Designing a minibinder against acylphosphatase

Our starting design is an 82-residue minibinder that lays its first helix and its tail against an acylphosphatase from Acidobacteriota. Every structure and every effect on binding described here is computed, not measured.

The target sequence: MHVSRRYVISGRVQGVGFRYFTQDAAVREDVCGWVRNMADGRVEVEAEGETEAVQRFEIRVRCGPPGARVDGVETTDRGVGVVSDPTPAPRRRNTGFAIR

The starting design: ERNLSPEERRRFESAQYYWFKYQVRKLPEGAQKAIERERRELRRRLGKKVSLEERKREFKRLLRRYFEKLGIDFDDDDEDFL

Modelled complex:
């Protein structure tokens, strides 16, 4: 089962390596998508993949890297079985989850 | 900067590490294992007393060596751990 979700993460989440941590988590869990810093200090993530993989990814993102303090995560389901904007690619570690 | 608390320093070191891993993933998988071993050795040699700026410079030098050896352009822009 394939899901797509969007997260908006608040707290001390910029300047702490959050985007790189998130990309690392996505590679480890075989999740596609992207992460970016928002102008207001929050971090935005889009993730898609197998349901249980996205769930494991989400747990890691809620913890964050050692320097982060995650105060809140707003989650929006984008659909089940929907293929997101990332280009489908061979299973290479650095091609499925972008830092924007 | 130079007057960082130990906690602040640990936060920046962690950010540099995840930035380093991001750059390494641009390399072929075989090279990733080799450079990670060298990263651990370099971290040991540098210790805790080197400035964060010097630490970052040394890790950038390691990355550049691998990218250049493999003919891959290394983007030296400094947006890396934010």
């Amino acid at each position: 089962m394939h899901v797509s979700r969007r997260y908006v993460i608040s707290g001390r989440v910029q300047g702490v390596g959050f985007r790189y941590f998130t990309q690392d988590a996505a590679v480890r869990e075989d999740v596609c998508g992207w992460v970016r810093n928002m102008a207001d200090g929050r971090v935005e993530v889009e993730a898609e993949g197998e349901t249980e993989a996205v769930q494991r990814f989400e747990i890691r993102v809620r913890c964050g890297p050692p320097g982060a303090r995650v105060d809140g995560v707003e989650t929006t389901d984008r659909g089940v079985g929907v293929v997101s904007d990332p280009t489908p690619a061979p299973r290479r570690r650095n091609t499925g989850f972008a830092i924007r | 900067e130079r007057n960082l608390s130990p906690e602040e320093r640990r936060r920046f070191e962690s950010a540099q590490y995840y930035w380093f891993k991001y750059q390494v993933r641009k390399l072929p998988e075989g090279a990733q294992k080799a450079i990670e071993r060298e990263r651990r050795e370099l971290r040991r040699r540098l210790g805790k007393k080197v400035s964060l700026e010097e630490r970052k410079r040394e890790f950038k030098r390691l990355l550049r060596r691998y990218f250049e050896k493999l003919g891959i352009d290394f983007d030296d822009d400094d947006e890396d751990f934010l």

From the binder's first helix, Tyr18, Trp19 and Tyr22 gather around the target's Tyr20, while Lys21 and Arg25 form salt bridges with the target's Asp24. Earlier in that helix, Arg11, Ser14 and Ala15 meet target loops. Each step makes replacements in the incumbent, the best binder so far.

What happens with R11D and K26S? Arg11 touches target Gly67 and sits near the like charge of target Arg12, while Lys26 has no steady partner. Computed binding goes down sharply, leaving no reliable pose. An acid near an arginine sounds attractive, so charge alone does not explain this.

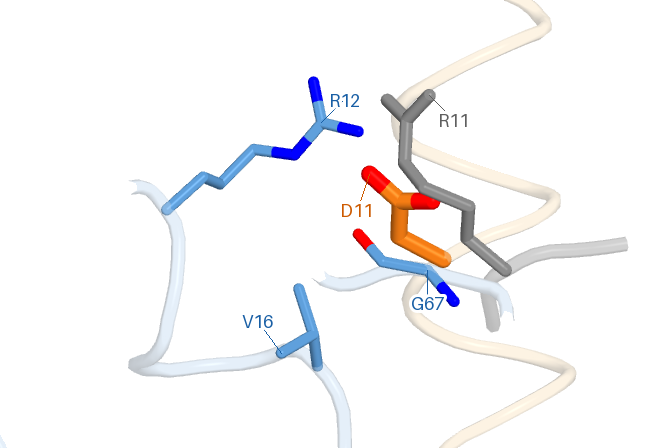
R11D near target Arg12, Val16 and Gly67, with the old side chain gray, the new one orange and target residues blue. Each close-up shows one of several predicted models, with close polar atoms joined by dashes; the text goes by what most predictions agree on, which may be fewer bonds.

How about V24A with R25G? Val24 makes no lasting contact, while Arg25 lies against target Asp24 and Val27. The modelled interaction gets much weaker, and its geometry is uncertain. Glycine cannot form the salt bridge and may also loosen the helix.

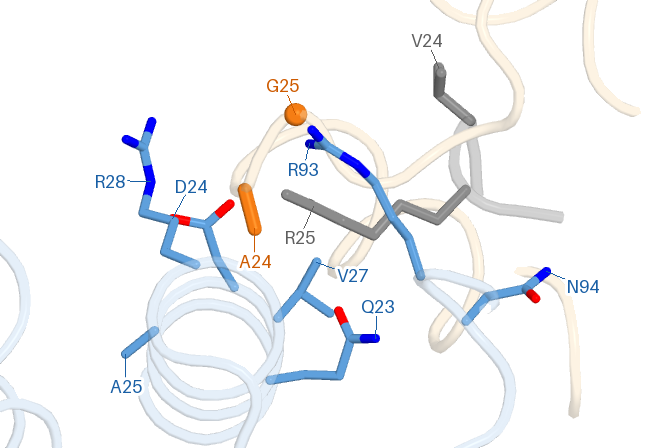
R25G and V24A, overlaid on the earlier pose, near target Asp24 and Val27.

What do the conservative replacements S14T, W19Y and D80E do? Ser14 touches target Pro66, Trp19 leans on target Tyr20, and Asp80 shares a backbone hydrogen bond with that tyrosine. The set is predicted to be very damaging. No clear pose emerges, though the loss suggests that exact shape matters somewhere here.

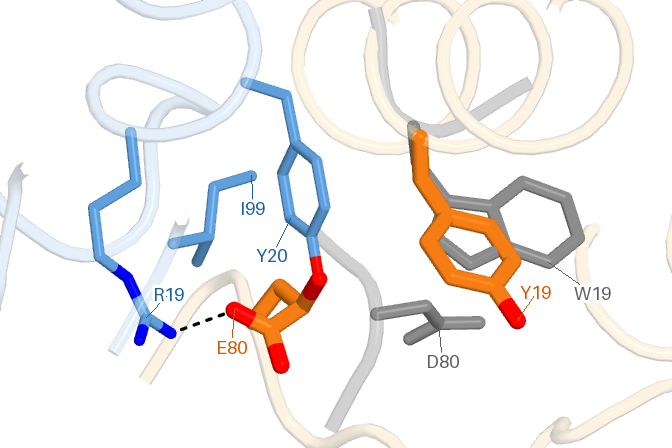
D80E and W19Y beside target Arg19, Tyr20 and Ile99.

Tyr22 rests against target Tyr20, Gln23 and Ile99, so what follows from Y22F, together with R25D at the salt bridge? Predicted binding is weaker, with no dependable pose. An acid facing target Asp24 probably repels it, although the lost tyrosine hydroxyl could contribute.

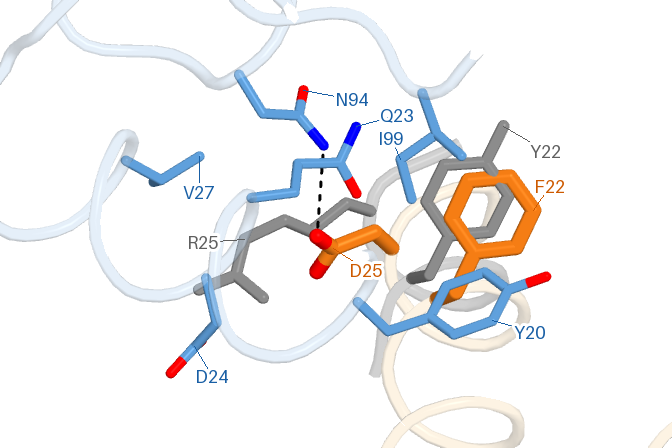
R25D and Y22F near target Tyr20, Gln23 and Asp24.

Where do E29R, K56I and F81D take us? Glu29 in the second helix grazes target Arg93, Lys56 in the third has no regular contact, and Phe81 in the tail hydrogen-bonds to target Gly17, backbone to backbone. Computed binding goes up, and all three enter the incumbent. Asp81 now makes a backbone hydrogen bond with target Arg19, while the other two hold no steady contact. An acid plausibly suits that arginine, but its contribution is not isolated.

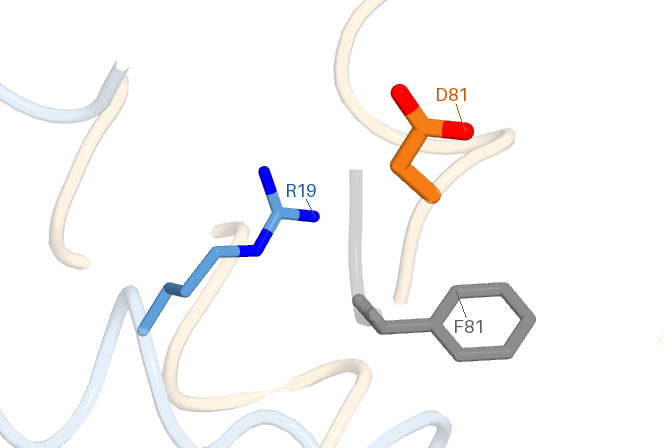
F81D beside target Arg19, with the old binder overlaid on the new pose.

What if S14W and R25F bring in aromatic rings, where serine meets target Pro66 and arginine meets target Asp24 and Val27? The pair is computed to be highly unfavorable, and the binder cannot be placed reliably. The lost salt bridge and tryptophan's size are both possible causes.

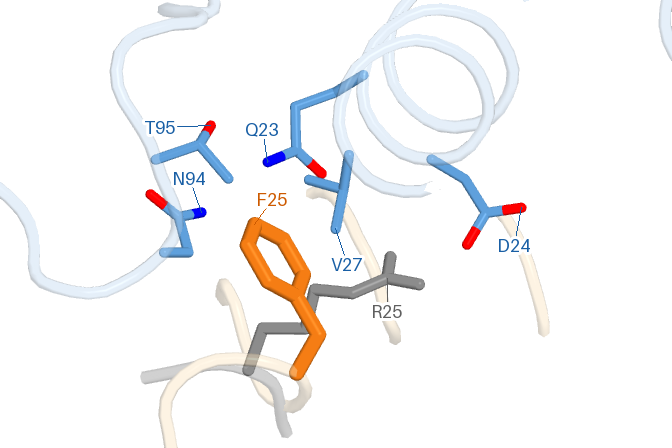
R25F, overlaid on the earlier pose, near target Gln23, Asp24 and Val27.

How do R11Y, Y22K and D81N fare? In this incumbent, Arg11 touches target Arg12, Val16 and Gly67, Tyr22 keeps its place by target Tyr20, and Asp81 bonds to target Arg19. Predicted binding is far weaker. With no trustworthy pose, we can only suspect the loss of the ring at 22 or the charge at 81.

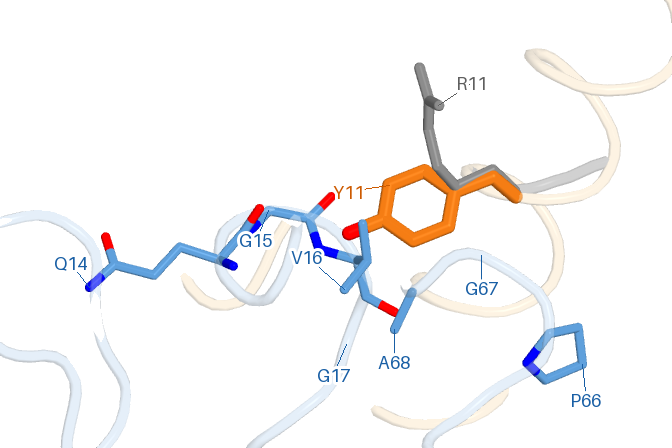
R11Y, overlaid on the earlier pose, near target Val16, Pro66 and Gly67.

What would you expect of R11Q, Y18A and D78L? Arg11 lies on the target loops, Tyr18 contacts target Tyr20, Phe21, Asp24 and Pro65, and Asp78 has a backbone hydrogen bond with target Tyr20. Computed binding drops steeply, and the placement becomes doubtful. Alanine probably leaves much of Tyr18's space empty, though the other replacements may share the blame.

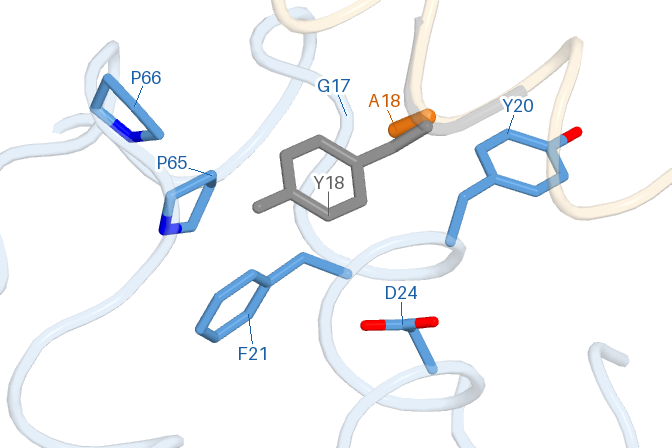
Y18A, overlaid on the earlier pose, among target Tyr20, Phe21, Asp24 and Pro65.

And Y22M with K26L, which exchanges the ring beside target Tyr20, Gln23 and Ile99 and alters an unpartnered lysine? The modelled interaction gets far weaker, with no settled pose. Perhaps a flexible hydrophobic chain cannot stand in for a flat ring here.

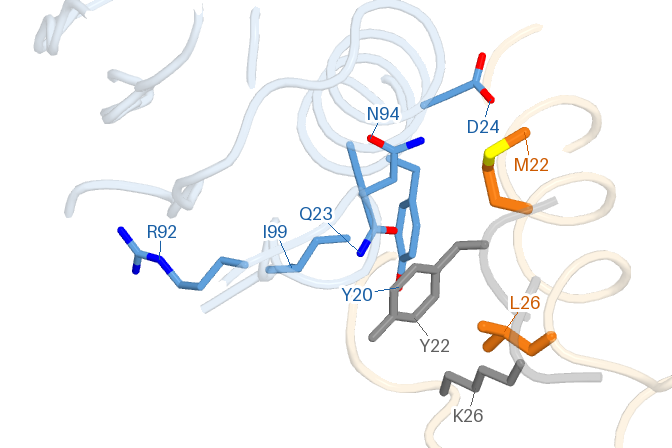
Y22M and K26L near target Tyr20, Gln23 and Ile99.

How does the tail respond to E79F and L82F? Glu79 brushes target Tyr20, and Leu82's backbone hydrogen-bonds to that of target Val16 and Gly17. The change is computed to be unfavorable. Phe79 still only skims target Tyr20, while Phe82 rests on it and loses the backbone bonds. The added packing seems not to repay that loss.

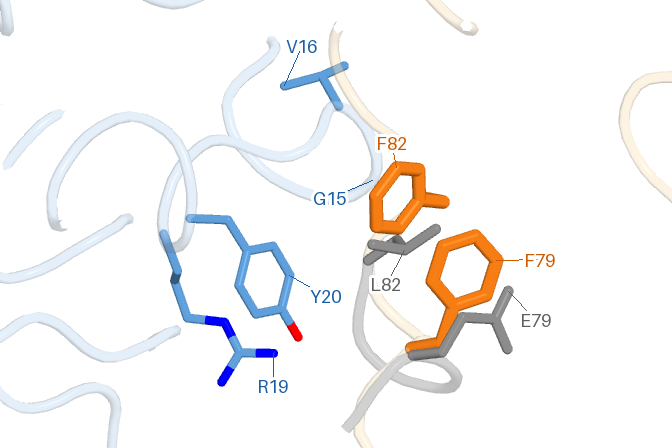
L82F and E79F near target Val16, Arg19 and Tyr20.

What comes of Y18M and P28W? Tyr18 sits against target Tyr20 and Phe21, whereas Pro28 occupies a binder loop without steady target contact. The result is predicted to be severely damaging, and no pose is convincing. Methionine may fit the aromatic patch poorly, or losing proline may disturb the loop.

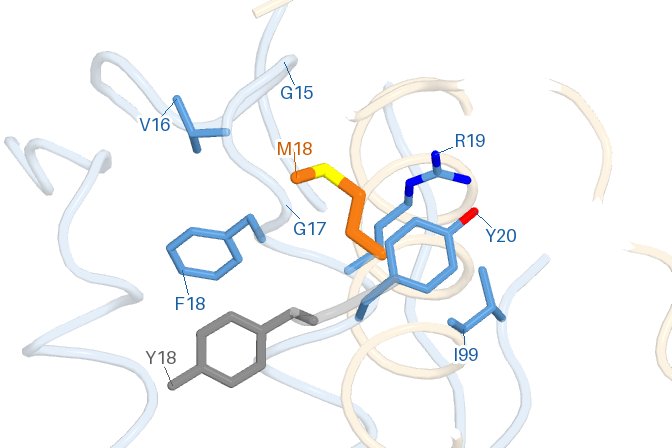
Y18M, overlaid on the earlier pose, near target Gly17, Phe18 and Tyr20.

Suppose R25F returns, this time with K26R? Arg25 contacts target Asp24 and Val27 near the like charge of target Arg28, and Lys26 remains unpartnered. Computed binding goes down. Phe25 keeps only the Val27 contact and Arg26 gains none, suggesting that the salt bridge is worth more than any relief from repulsion.

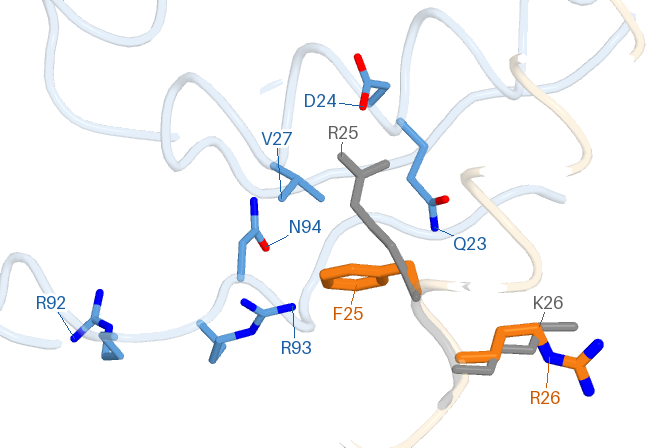
R25F and K26R near target Asp24, Val27 and Arg93.

What about W19L and E79I, where the tryptophan presses on target Tyr20 and the glutamate just reaches it? Predicted binding is much weaker, and the arrangement is unresolved. Leucine likely offers that tyrosine less surface than tryptophan does.

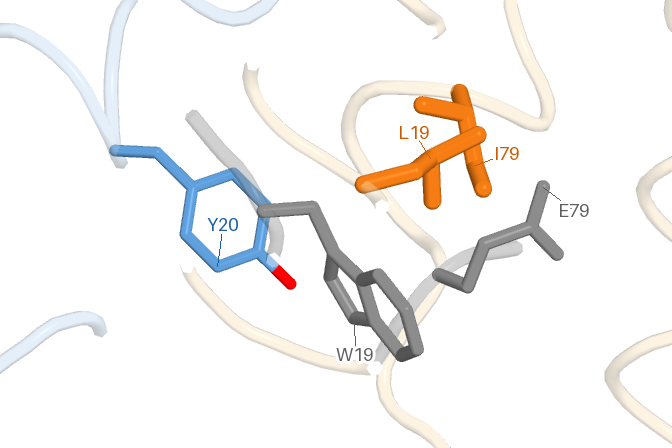
W19L and E79I beside target Tyr20.

How would you judge Y18H, W19L and K26Q, which alter two rings touching target Tyr20 and the uncommitted lysine? Together they are computed to be strongly unfavorable. No firm pose results, but shrinking both side chains plausibly undoes the packing around that tyrosine.

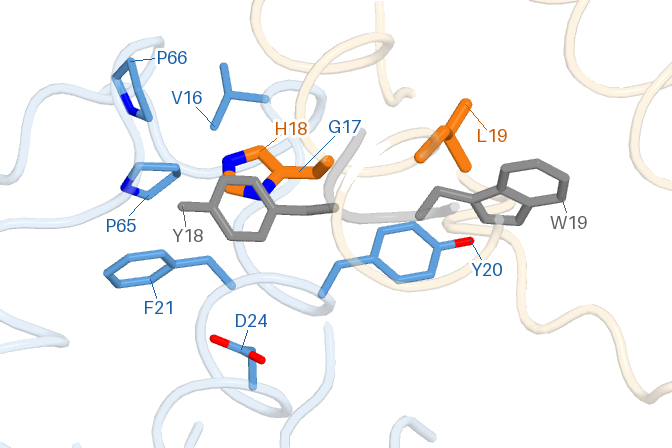
Y18H and W19L near target Tyr20, Phe21 and Pro65.

What if Y18H comes with D81H instead, changing the partners of target Phe21 and Arg19? The modelled interaction again gets much weaker, without a credible pose. Keeping the binder's Trp19 is not enough, and either the smaller ring or the missing acid could be responsible.

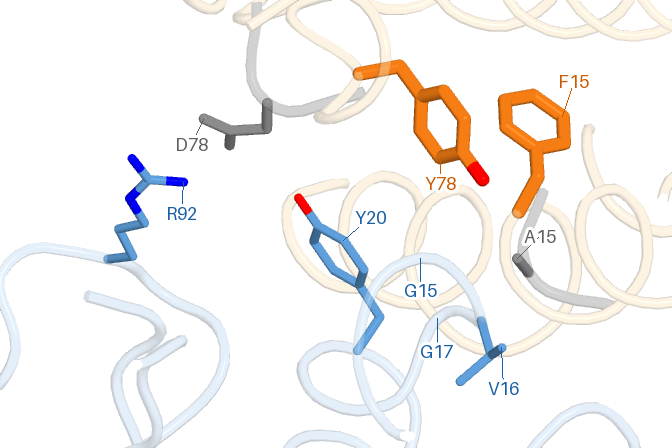
Y18H among target Tyr20, Phe21, Asp24 and Pro65.

Ala15 touches target Val16, and Asp78 hydrogen-bonds with target Tyr20, so what do A15F and D78Y bring? Computed binding falls a long way, and the binder's position is unclear. Phenylalanine may crowd a spot suited to alanine, or tyrosine may unsettle the tail.

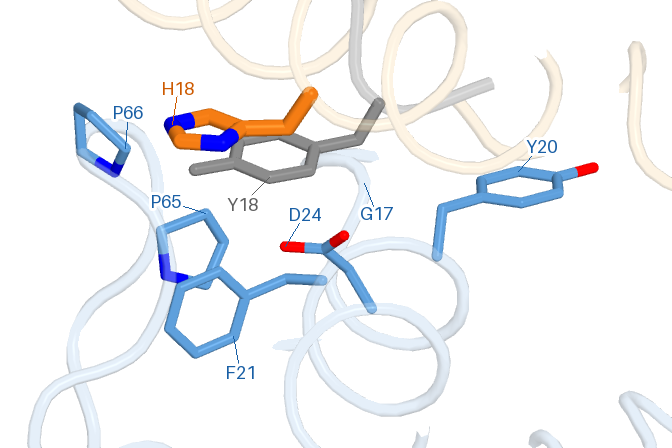
D78Y and A15F, overlaid on the earlier pose, near target Val16 and Tyr20.

What of Q16H and E41R, in the first and second helices, where neither original residue keeps contact with the target? The pair is predicted to be advantageous and joins the incumbent. Neither new residue has a steady target partner either, so the contacts do not explain the gain.

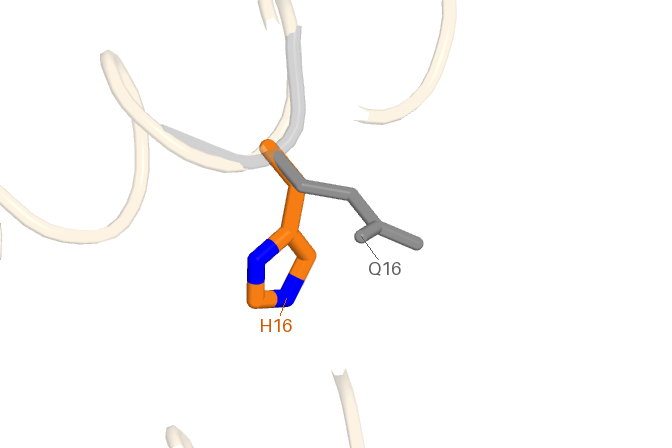
Q16H, with no target residue near enough to draw.

How do R11H and S14F work out? Arg11 lies on target Gly67 near the positive charge of target Arg12, and Ser14 touches target Pro66. Predicted binding is stronger, and both are kept. His11 contacts target Pro66 and Gly67 without the charge conflict, and Phe14 lies against that same proline. Rings often pack well on proline, which may help here. Yet earlier combinations containing Tyr11 or Trp14 lose ground, so the particular rings or their accompanying replacements probably matter.

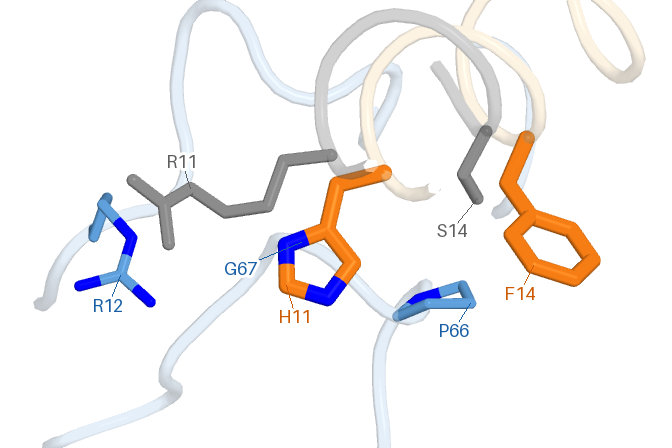
R11H and S14F near target Arg12, Pro66 and Gly67.

This incumbent is the best design overall, carrying R11H, S14F, Q16H, E29R, E41R, K56I and F81D. Its predicted binding is far stronger than that of the starting design, and its interface is modelled with confidence.

The final sequence: ERNLSPEERRHFEFAHYYWFKYQVRKLPRGAQKAIERERRRLRRRLGKKVSLEERIREFKRLLRRYFEKLGIDFDDDDEDDL

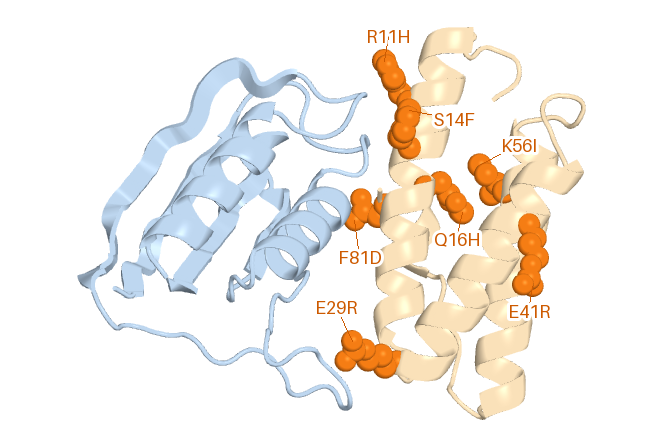
The whole final complex, with the target pale blue, the binder pale orange and side chains that differ from the start as orange spheres.

So what does this target want? The predictions favor a binder helix that presents Tyr18, Trp19 and Tyr22 around target Tyr20, with positive side chains at 21 and 25 to meet target Asp24. They favor a small Ala15 against target Val16, and His11 together with Phe14 against target Pro66. In the tail, they favor an acid at 81, which in the final model forms a salt bridge with target Arg19, and a Leu82 whose backbone bonds to target Gly17.

The predictions argue against shrinking the central aromatic side chains, removing the positive charge at 25, or loading the tail with large hydrophobic residues. Because every step changes several residues at once, these preferences are inferred from combinations, and none is established for a single replacement.